Biochemist: The target is ribosomal protein uS19 from Acinetobacter baumannii: MPRSLKKGPFVDAHLFAKVEAAVASNSRKPIKTWSRRSMILPDFVGLTISVHNGRNHVPVIVTEHMVGHKLGEFAPTRTYRGHGVDKKSKR

The starting binder is a nanobody: QLQLVESGGGLVQAGGSMRLSCAASGSIDFNYDGWHRQAPGKQRELVAAISRRGTWYDDSVKGRFTISRDNTKNTVYLQMNSLKVEDTAVYYCARLSLRGGRLDEYWGQGTQVTVSS

Backbone model:
Amino acid sequence: MPRSLKKGPFVDAHLFAKVEAAVASNSRKPIKTWSRRSMILPDFVGLTISVHNGRNHVPVIVTEHMVGHKLGEFAPTRTYRGHGVDKKSKR
Amino acid sequence: QLQLVESGGGLVQAGGSMRLSCAASGSIDFNYDGWHRQAPGKQRELVAAISRRGTWYDDSVKGRFTISRDNTKNTVYLQMNSLKVEDTAVYYCARLSLRGGRLDEYWGQGTQVTVSS
Repeated sequence: MPRSLKKGPFVDAHLFAKVEAAVASNSRKPIKTWSRRSMILPDFVGLTISVHNGRNHVPVIVTEHMVGHKLGEFAPTRTYRGHGVDKKSKR
Repeated sequence: QLQLVESGGGLVQAGGSMRLSCAASGSIDFNYDGWHRQAPGKQRELVAAISRRGTWYDDSVKGRFTISRDNTKNTVYLQMNSLKVEDTAVYYCARLSLRGGRLDEYWGQGTQVTVSS
């Protein structure tokens, strides 16, 4: 049964492994990832995870209130040209 | 293959307490255990989690719920105190286990918790 058929704590293995390694070594270096779909786990709190938005890696300093959300929520995919778009229209 | 089995749910009065258990059969692989809940008409939400780094709680349950783990029994618990009607939901346990570069996700079947006023 594919994982995508259940709601749950999806986390890409490569991201999980990088977090485990960073915790084990007490590294505070930012972790680069393309995994926008990964759920933020408690182990991520206090780390900086640089999440790719299709253009750049956006640094995300993970806080407790982010746990349970997906990383991509904090690295918008919009193109930056100095124009702001009110994101409320996308709810 | 690992199976998760929840137990301990049922009917309880508001203000009461209940302890859920999630027993894992098969090999003991522990990287992350979490309790999720799904109330009628709502999406499943993470309530509490435990890993080797510690524990985490959603603000709605902080101070009332306690997650713990007994490694010798390969069982994770959720102690729920001061229960409120809004805690009524099906509670699911989930485990993430990293093996050989693959992250496996396991879910229990769920246990109903009903809090009456």

Numbering each chain sequentially, where do they meet?

Structural biologist: The binder's CDR2 lies against target P42, D43 and E20, while CDR3 covers hydrophobic target residues P9, V11 and F16. Every structure and binding effect here is computed, not measured.

Biochemist: Might the R99S, G100N, R102K variant be expected to bind more poorly?

Structural biologist: No; predicted binding is similar. These CDR3 positions make no lasting target contact before or after. The starting design remains the reference, our best so far.

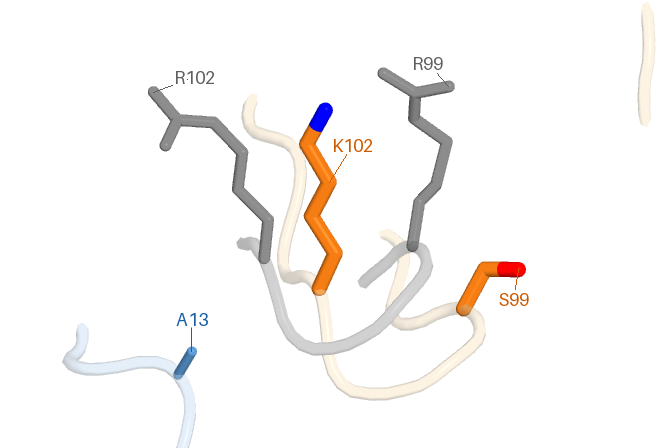
R102K and R99S near target A13, with old side chains gray, new ones orange and target residues blue. Only one of the repeated predictions is pictured each time, with dashes for its possible hydrogen bonds; the description keeps to bonds found in a majority of the models.

Biochemist: What's the verdict on R53W with L103W?

Structural biologist: Unfavourable, with far weaker predicted binding. Binder R53 touched target V23 and D43, and binder L103 touched target V11, A13 and F16. The variant cannot be placed reliably. Bulky indoles may not fit, but neither mutation can be blamed alone.

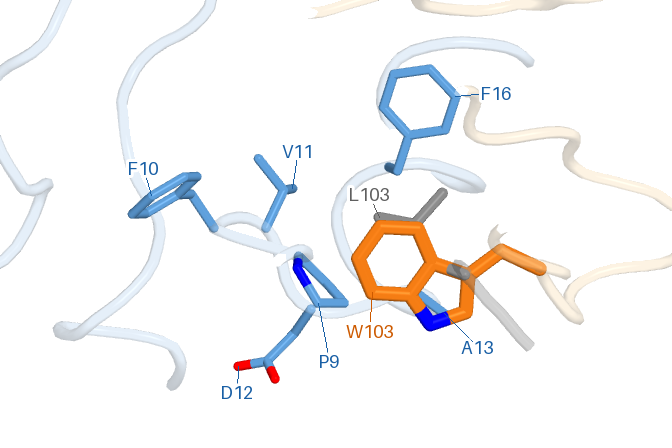
L103W with target V11, A13 and F16.

Biochemist: Report the expected outcome of L103Y.

Structural biologist: Likely comparable to the reference. Tyrosine keeps target A13 and F16 and trades V11 for A17 as the binder shifts. An aromatic ring seems tolerated, without advantage over leucine.

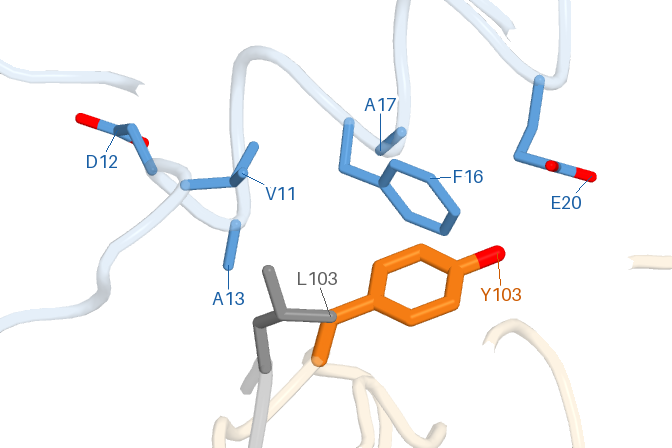
L103Y with target V11, A13, F16 and A17.

Biochemist: I wonder how D29T, S51G and G54R affect recognition.

Structural biologist: Predicted recognition improves, making this the new reference. Binder G51 gives up serine's hydrogen bond to target D43, but the binder backbone at 52, 53 and 54 now bonds to that residue. Unlike the glycine it replaces, R54 rests against target P42 and V45 and hydrogen-bonds to the V45 backbone. Binder position 29 stays out of contact. Backbone amides suit a carboxylate, so CDR2 plausibly explains the gain, though no mutation is isolated.

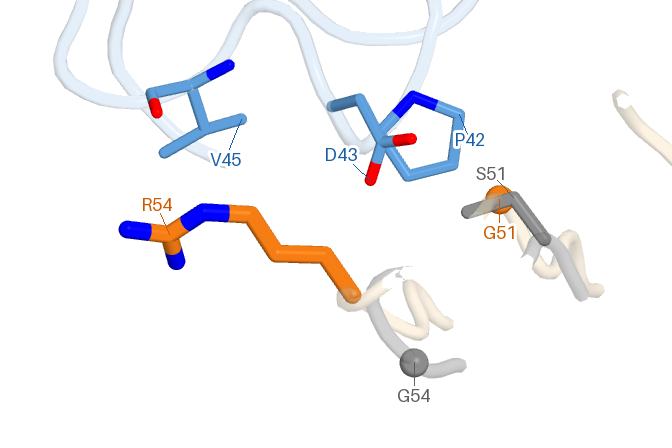
G54R and S51G with target P42, D43 and V45.

Biochemist: Classify D33V's effect on affinity: enhancing, neutral, or detrimental?

Structural biologist: Neutral, as modelled, so it isn't kept. This CDR1 position loses a charge, but neither side chain steadily engages the target.

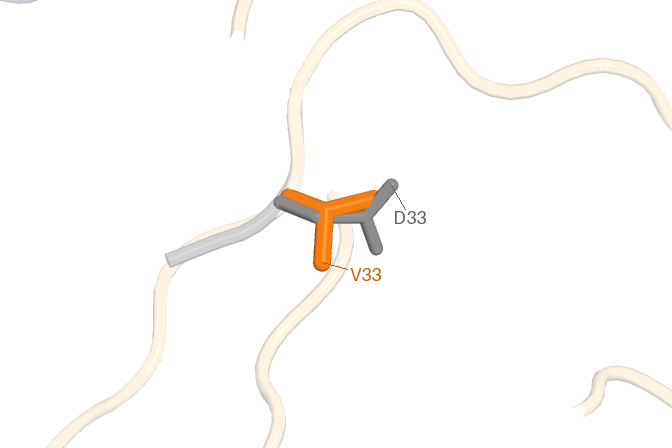
D33V, with no target residue close enough to draw.

Biochemist: Might E105D bind more poorly?

Structural biologist: Yes, probably, by the prediction. Binder E105 grazed target G8 and P9; the shorter aspartate only brushes target K7. Binder N31 also loses target F16 and E20, so any cost may arise elsewhere in the interface.

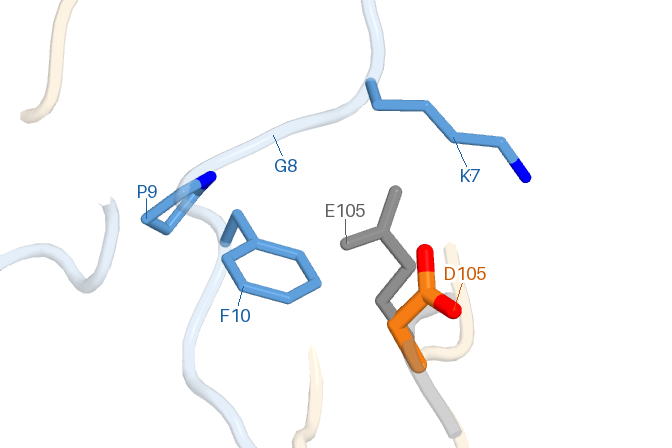
E105D with target K7, G8 and P9.

Biochemist: What's the verdict on G51S, R54G and R102K?

Structural biologist: Probably unfavourable for computed binding. Binder S51 regains its bond to target D43, but R54's contacts vanish, the binder shifts, and its R52 loses the salt bridge to target E20. Binder K102 lacks arginine's glancing contact with target A13. Serine's bond apparently cannot compensate.

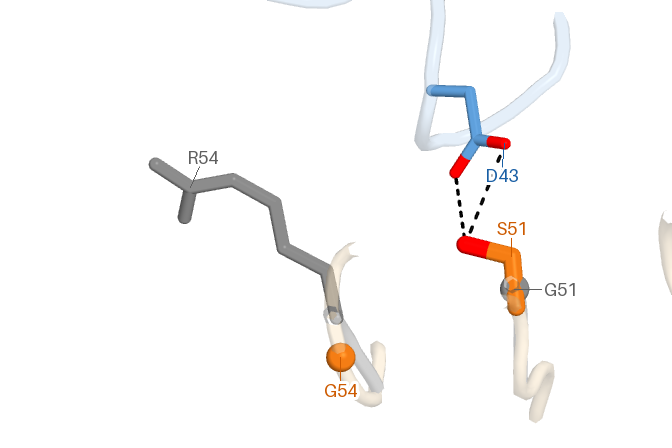
R54G and G51S near target D43, with the old binder laid onto the new pose.

Biochemist: Report the expected outcome of just R54G and R102K.

Structural biologist: Likely impaired relative to the reference. Even with G51 retained, binder G54 loses target P42 and V45 and merely skims D43. That suggests R54 matters, though R102K could share the blame.

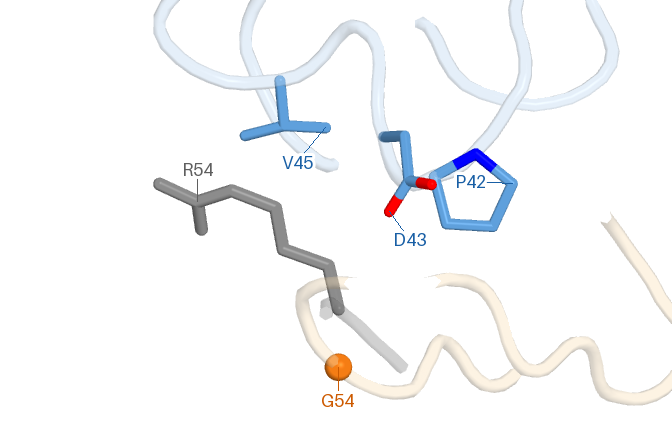
R54G with target P42, D43 and V45.

Biochemist: Help me understand how R54M, W56A and L96W affect recognition.

Structural biologist: Modelled recognition suffers. Binder M54 preserves packing but cannot donate arginine's hydrogen bond to the target V45 backbone. Binder A56 keeps target V67 while losing P42 and E64, which tryptophan's broad ring reached. Binder W96 keeps target P9 and exchanges V11 for F16 and M39. The CDR2 losses are a plausible cause, but the effects aren't separable.

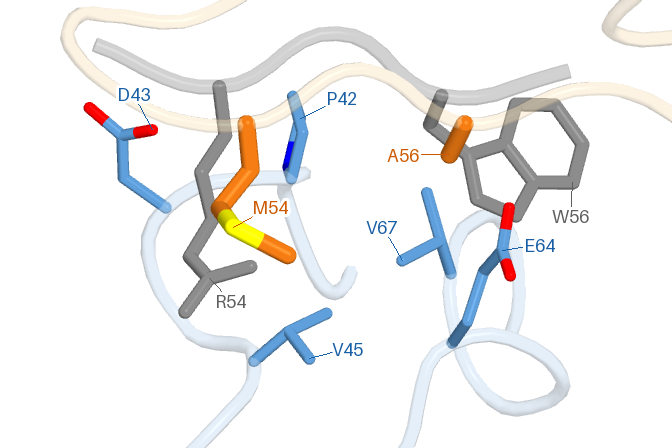
R54M and W56A with target P42, V45, E64 and V67.

Biochemist: How would you classify I28V with R102K?

Structural biologist: Neutral for predicted affinity, so the reference stands. Binder position 28, in CDR1, has no steady target partner either way, and lysine at 102 gives up only a faint touch on target A13.

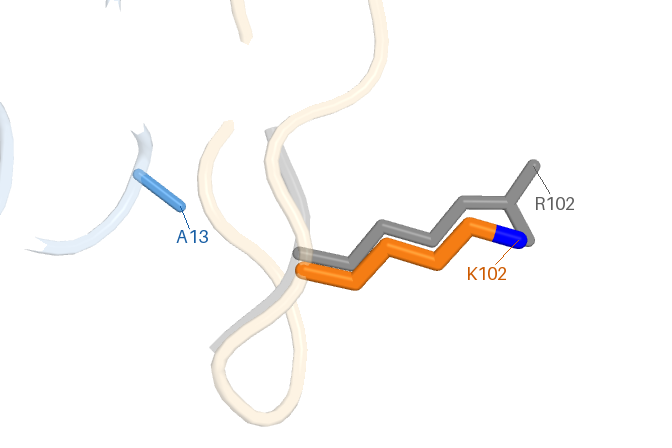
R102K near target A13.

Biochemist: Might E105W be expected to weaken binding?

Structural biologist: Yes, poorer binding is expected, with some doubt. Where glutamate made little contact, tryptophan covers target G8, P9 and M39 and bonds to the P9 backbone. However, binder N31 loses target F16 and E20, and binder W56 loses its bond to target E64. The local gain may come at their expense.

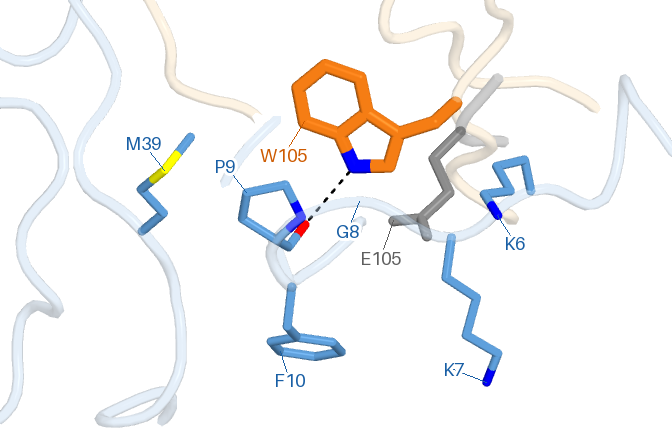
E105W with target G8, P9 and M39.

Biochemist: What's the verdict on N31Y, W56Y and S97V?

Structural biologist: Neutral. Predicted binding is about unchanged. Binder Y31 retains target F16, and binder Y56 retains target P42, E64 and V67, though each loses a hydrogen bond. Binder position 97 stays out of contact. Aromatic coverage may be what matters at 56. None is kept.

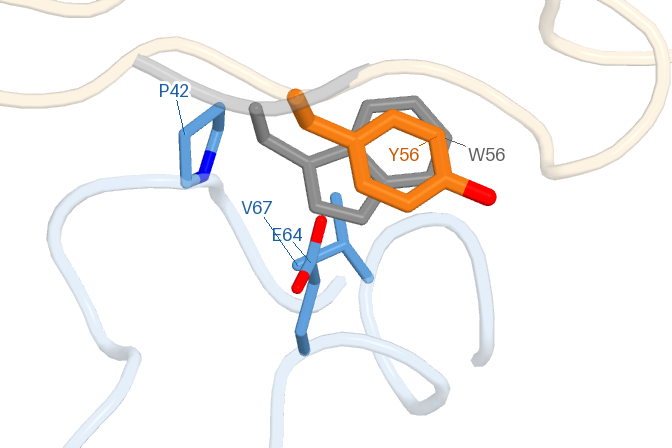
W56Y with target P42, E64 and V67.

Biochemist: Report the expected outcome of G51A.

Structural biologist: Likely comparable to the reference. The added methyl settles against target P42 and D43, which glycine hardly reached, while binder K62 loses its salt bridge to target E64. There seems to be room for a small side chain, but glycine stays.

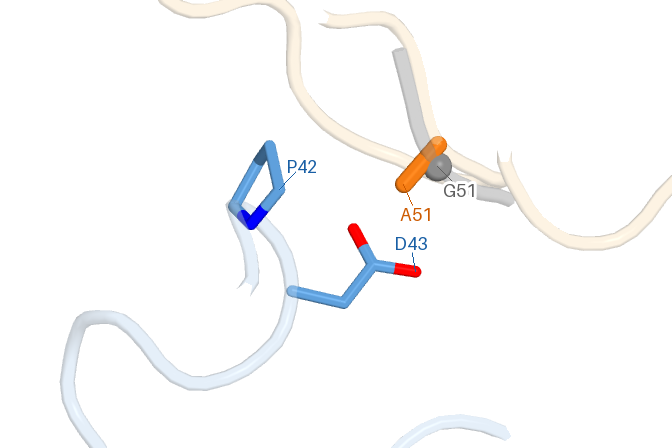
G51A with target P42 and D43.

Biochemist: I wonder what D33V and S97V together do to recognition.

Structural biologist: Recognition is predicted to improve, and both join the reference. Neither position steadily contacts the target, before or after. Binder R53 gains a salt bridge to target E20, while binder N31 loses its bond there. Each mutation appeared in a neutral round, so the two β-branched valines may jointly shape the loops, though the contacts don't establish that.

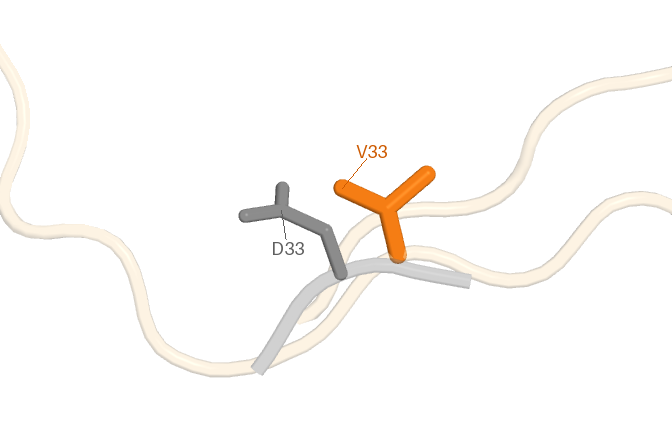
D33V, with no target residue near enough to show.

Biochemist: Classify R102K alone: enhancing, neutral, or detrimental?

Structural biologist: Detrimental to computed affinity. Both side chains are positive and only graze target A13, so local contacts don't explain it. Binder R53 loses its salt bridge to target E20, and binder Y32 loses target M39. The effect may be indirect and depend on context, since two earlier combinations containing R102K were neutral.

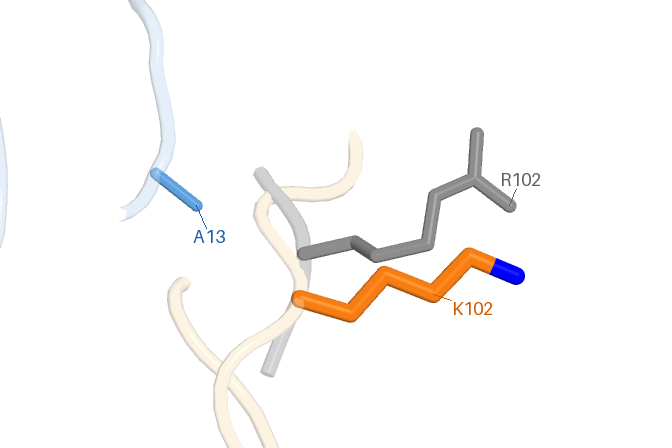
R102K beside target A13.

Biochemist: Might the N31K, G51R, E105Y variant bind more poorly?

Structural biologist: Yes, far poorer binding is expected. Binder N31 lay against target F16, binder E105 against target G8 and P9, and binder G51 beside target P42 and D43. No dependable arrangement emerges for the variant. Arginine might crowd position 51, where small residues fit, but any of the three could contribute.

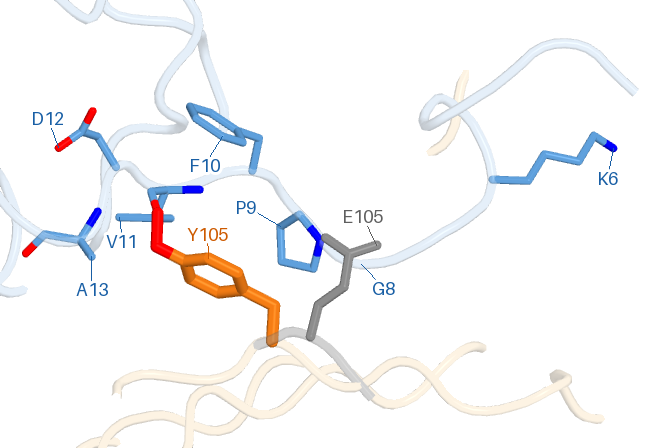
E105Y with target G8, P9 and neighbouring residues.

Biochemist: What's the verdict on I28V alone?

Structural biologist: Favourable: predicted binding improves, and this becomes the reference. Valine is one carbon smaller, and neither residue holds a target contact, so the interface offers no explanation. R102K may have masked the benefit earlier, although the reference also differed then.

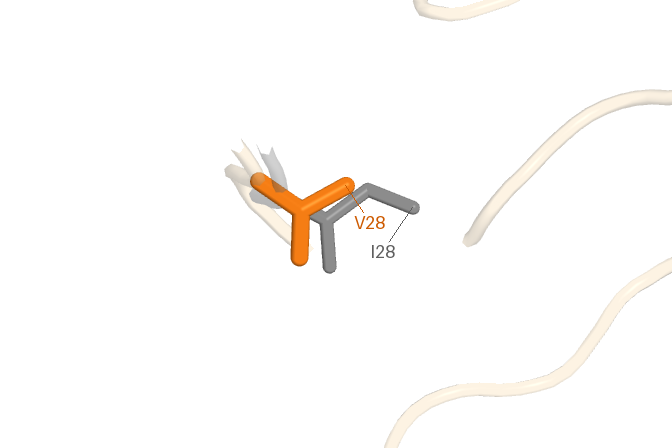
I28V, with no target residue within drawing range.

Biochemist: Report the expected outcome of R53K.

Structural biologist: Likely impaired relative to the reference. Binder K53 keeps the backbone bond to target D43 and adds hydrogen bonds to target N26 and the V23 backbone, but loses the salt bridge to target E20. Arginine's longer reach and forked tip seem to matter beyond its charge.

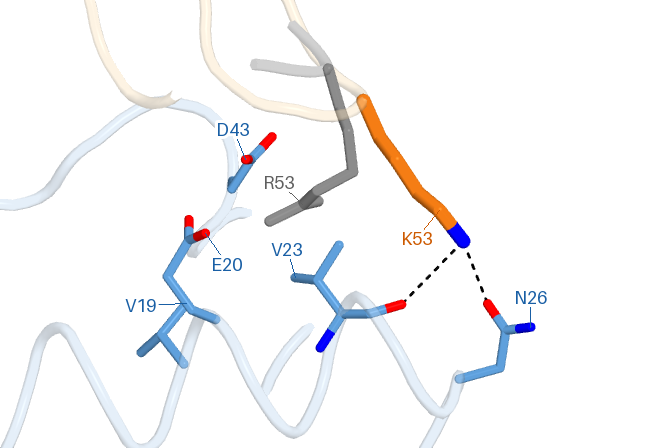
R53K with target E20, V23, N26 and D43.

Biochemist: Which design is best overall?

Structural biologist: The one carrying I28V, D29T, D33V, S51G, G54R and S97V. It is predicted to bind far better than the start, with a confidently modelled interface. Its sequence is: QLQLVESGGGLVQAGGSMRLSCAASGSVTFNYVGWHRQAPGKQRELVAAIGRRRTWYDDSVKGRFTISRDNTKNTVYLQMNSLKVEDTAVYYCARLVLRGGRLDEYWGQGTQVTVSS

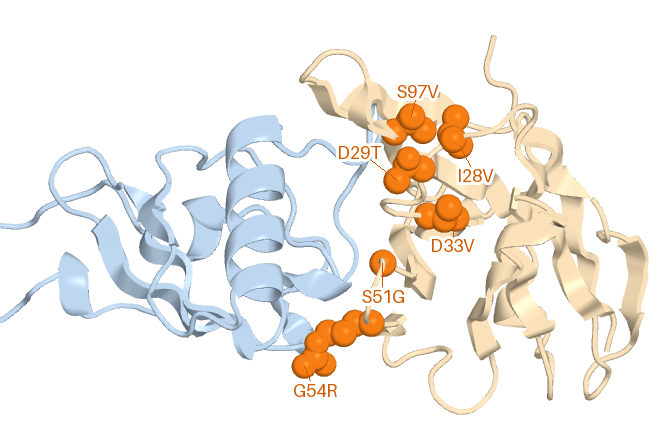
The final complex, with target pale blue, binder pale orange and side chains that differ from the start as orange spheres.

Biochemist: What does this target want from a binder?

Structural biologist: The predictions favour a CDR2 whose backbone at 52 to 54 hydrogen-bonds to target D43. Arginines suit all three positions: binder R52 and R53 pair with target E20, while binder R54 reaches target P42 and V45. Alongside them, the binder does best with a small residue at 51 and an aromatic at 56 covering target P42, E64 and V67.

Binder Y32, L96 and L103 supply nonpolar surface for target P9, V11, F16 and L41. Away from direct contact, valines are favoured at binder 28 and, together, at 33 and 97.

The predictions argue against lysine at binder 53 or 102, probably against aspartate or tryptophan at 105, and most strongly against the bulky combinations R53W with L103W and N31K with G51R and E105Y.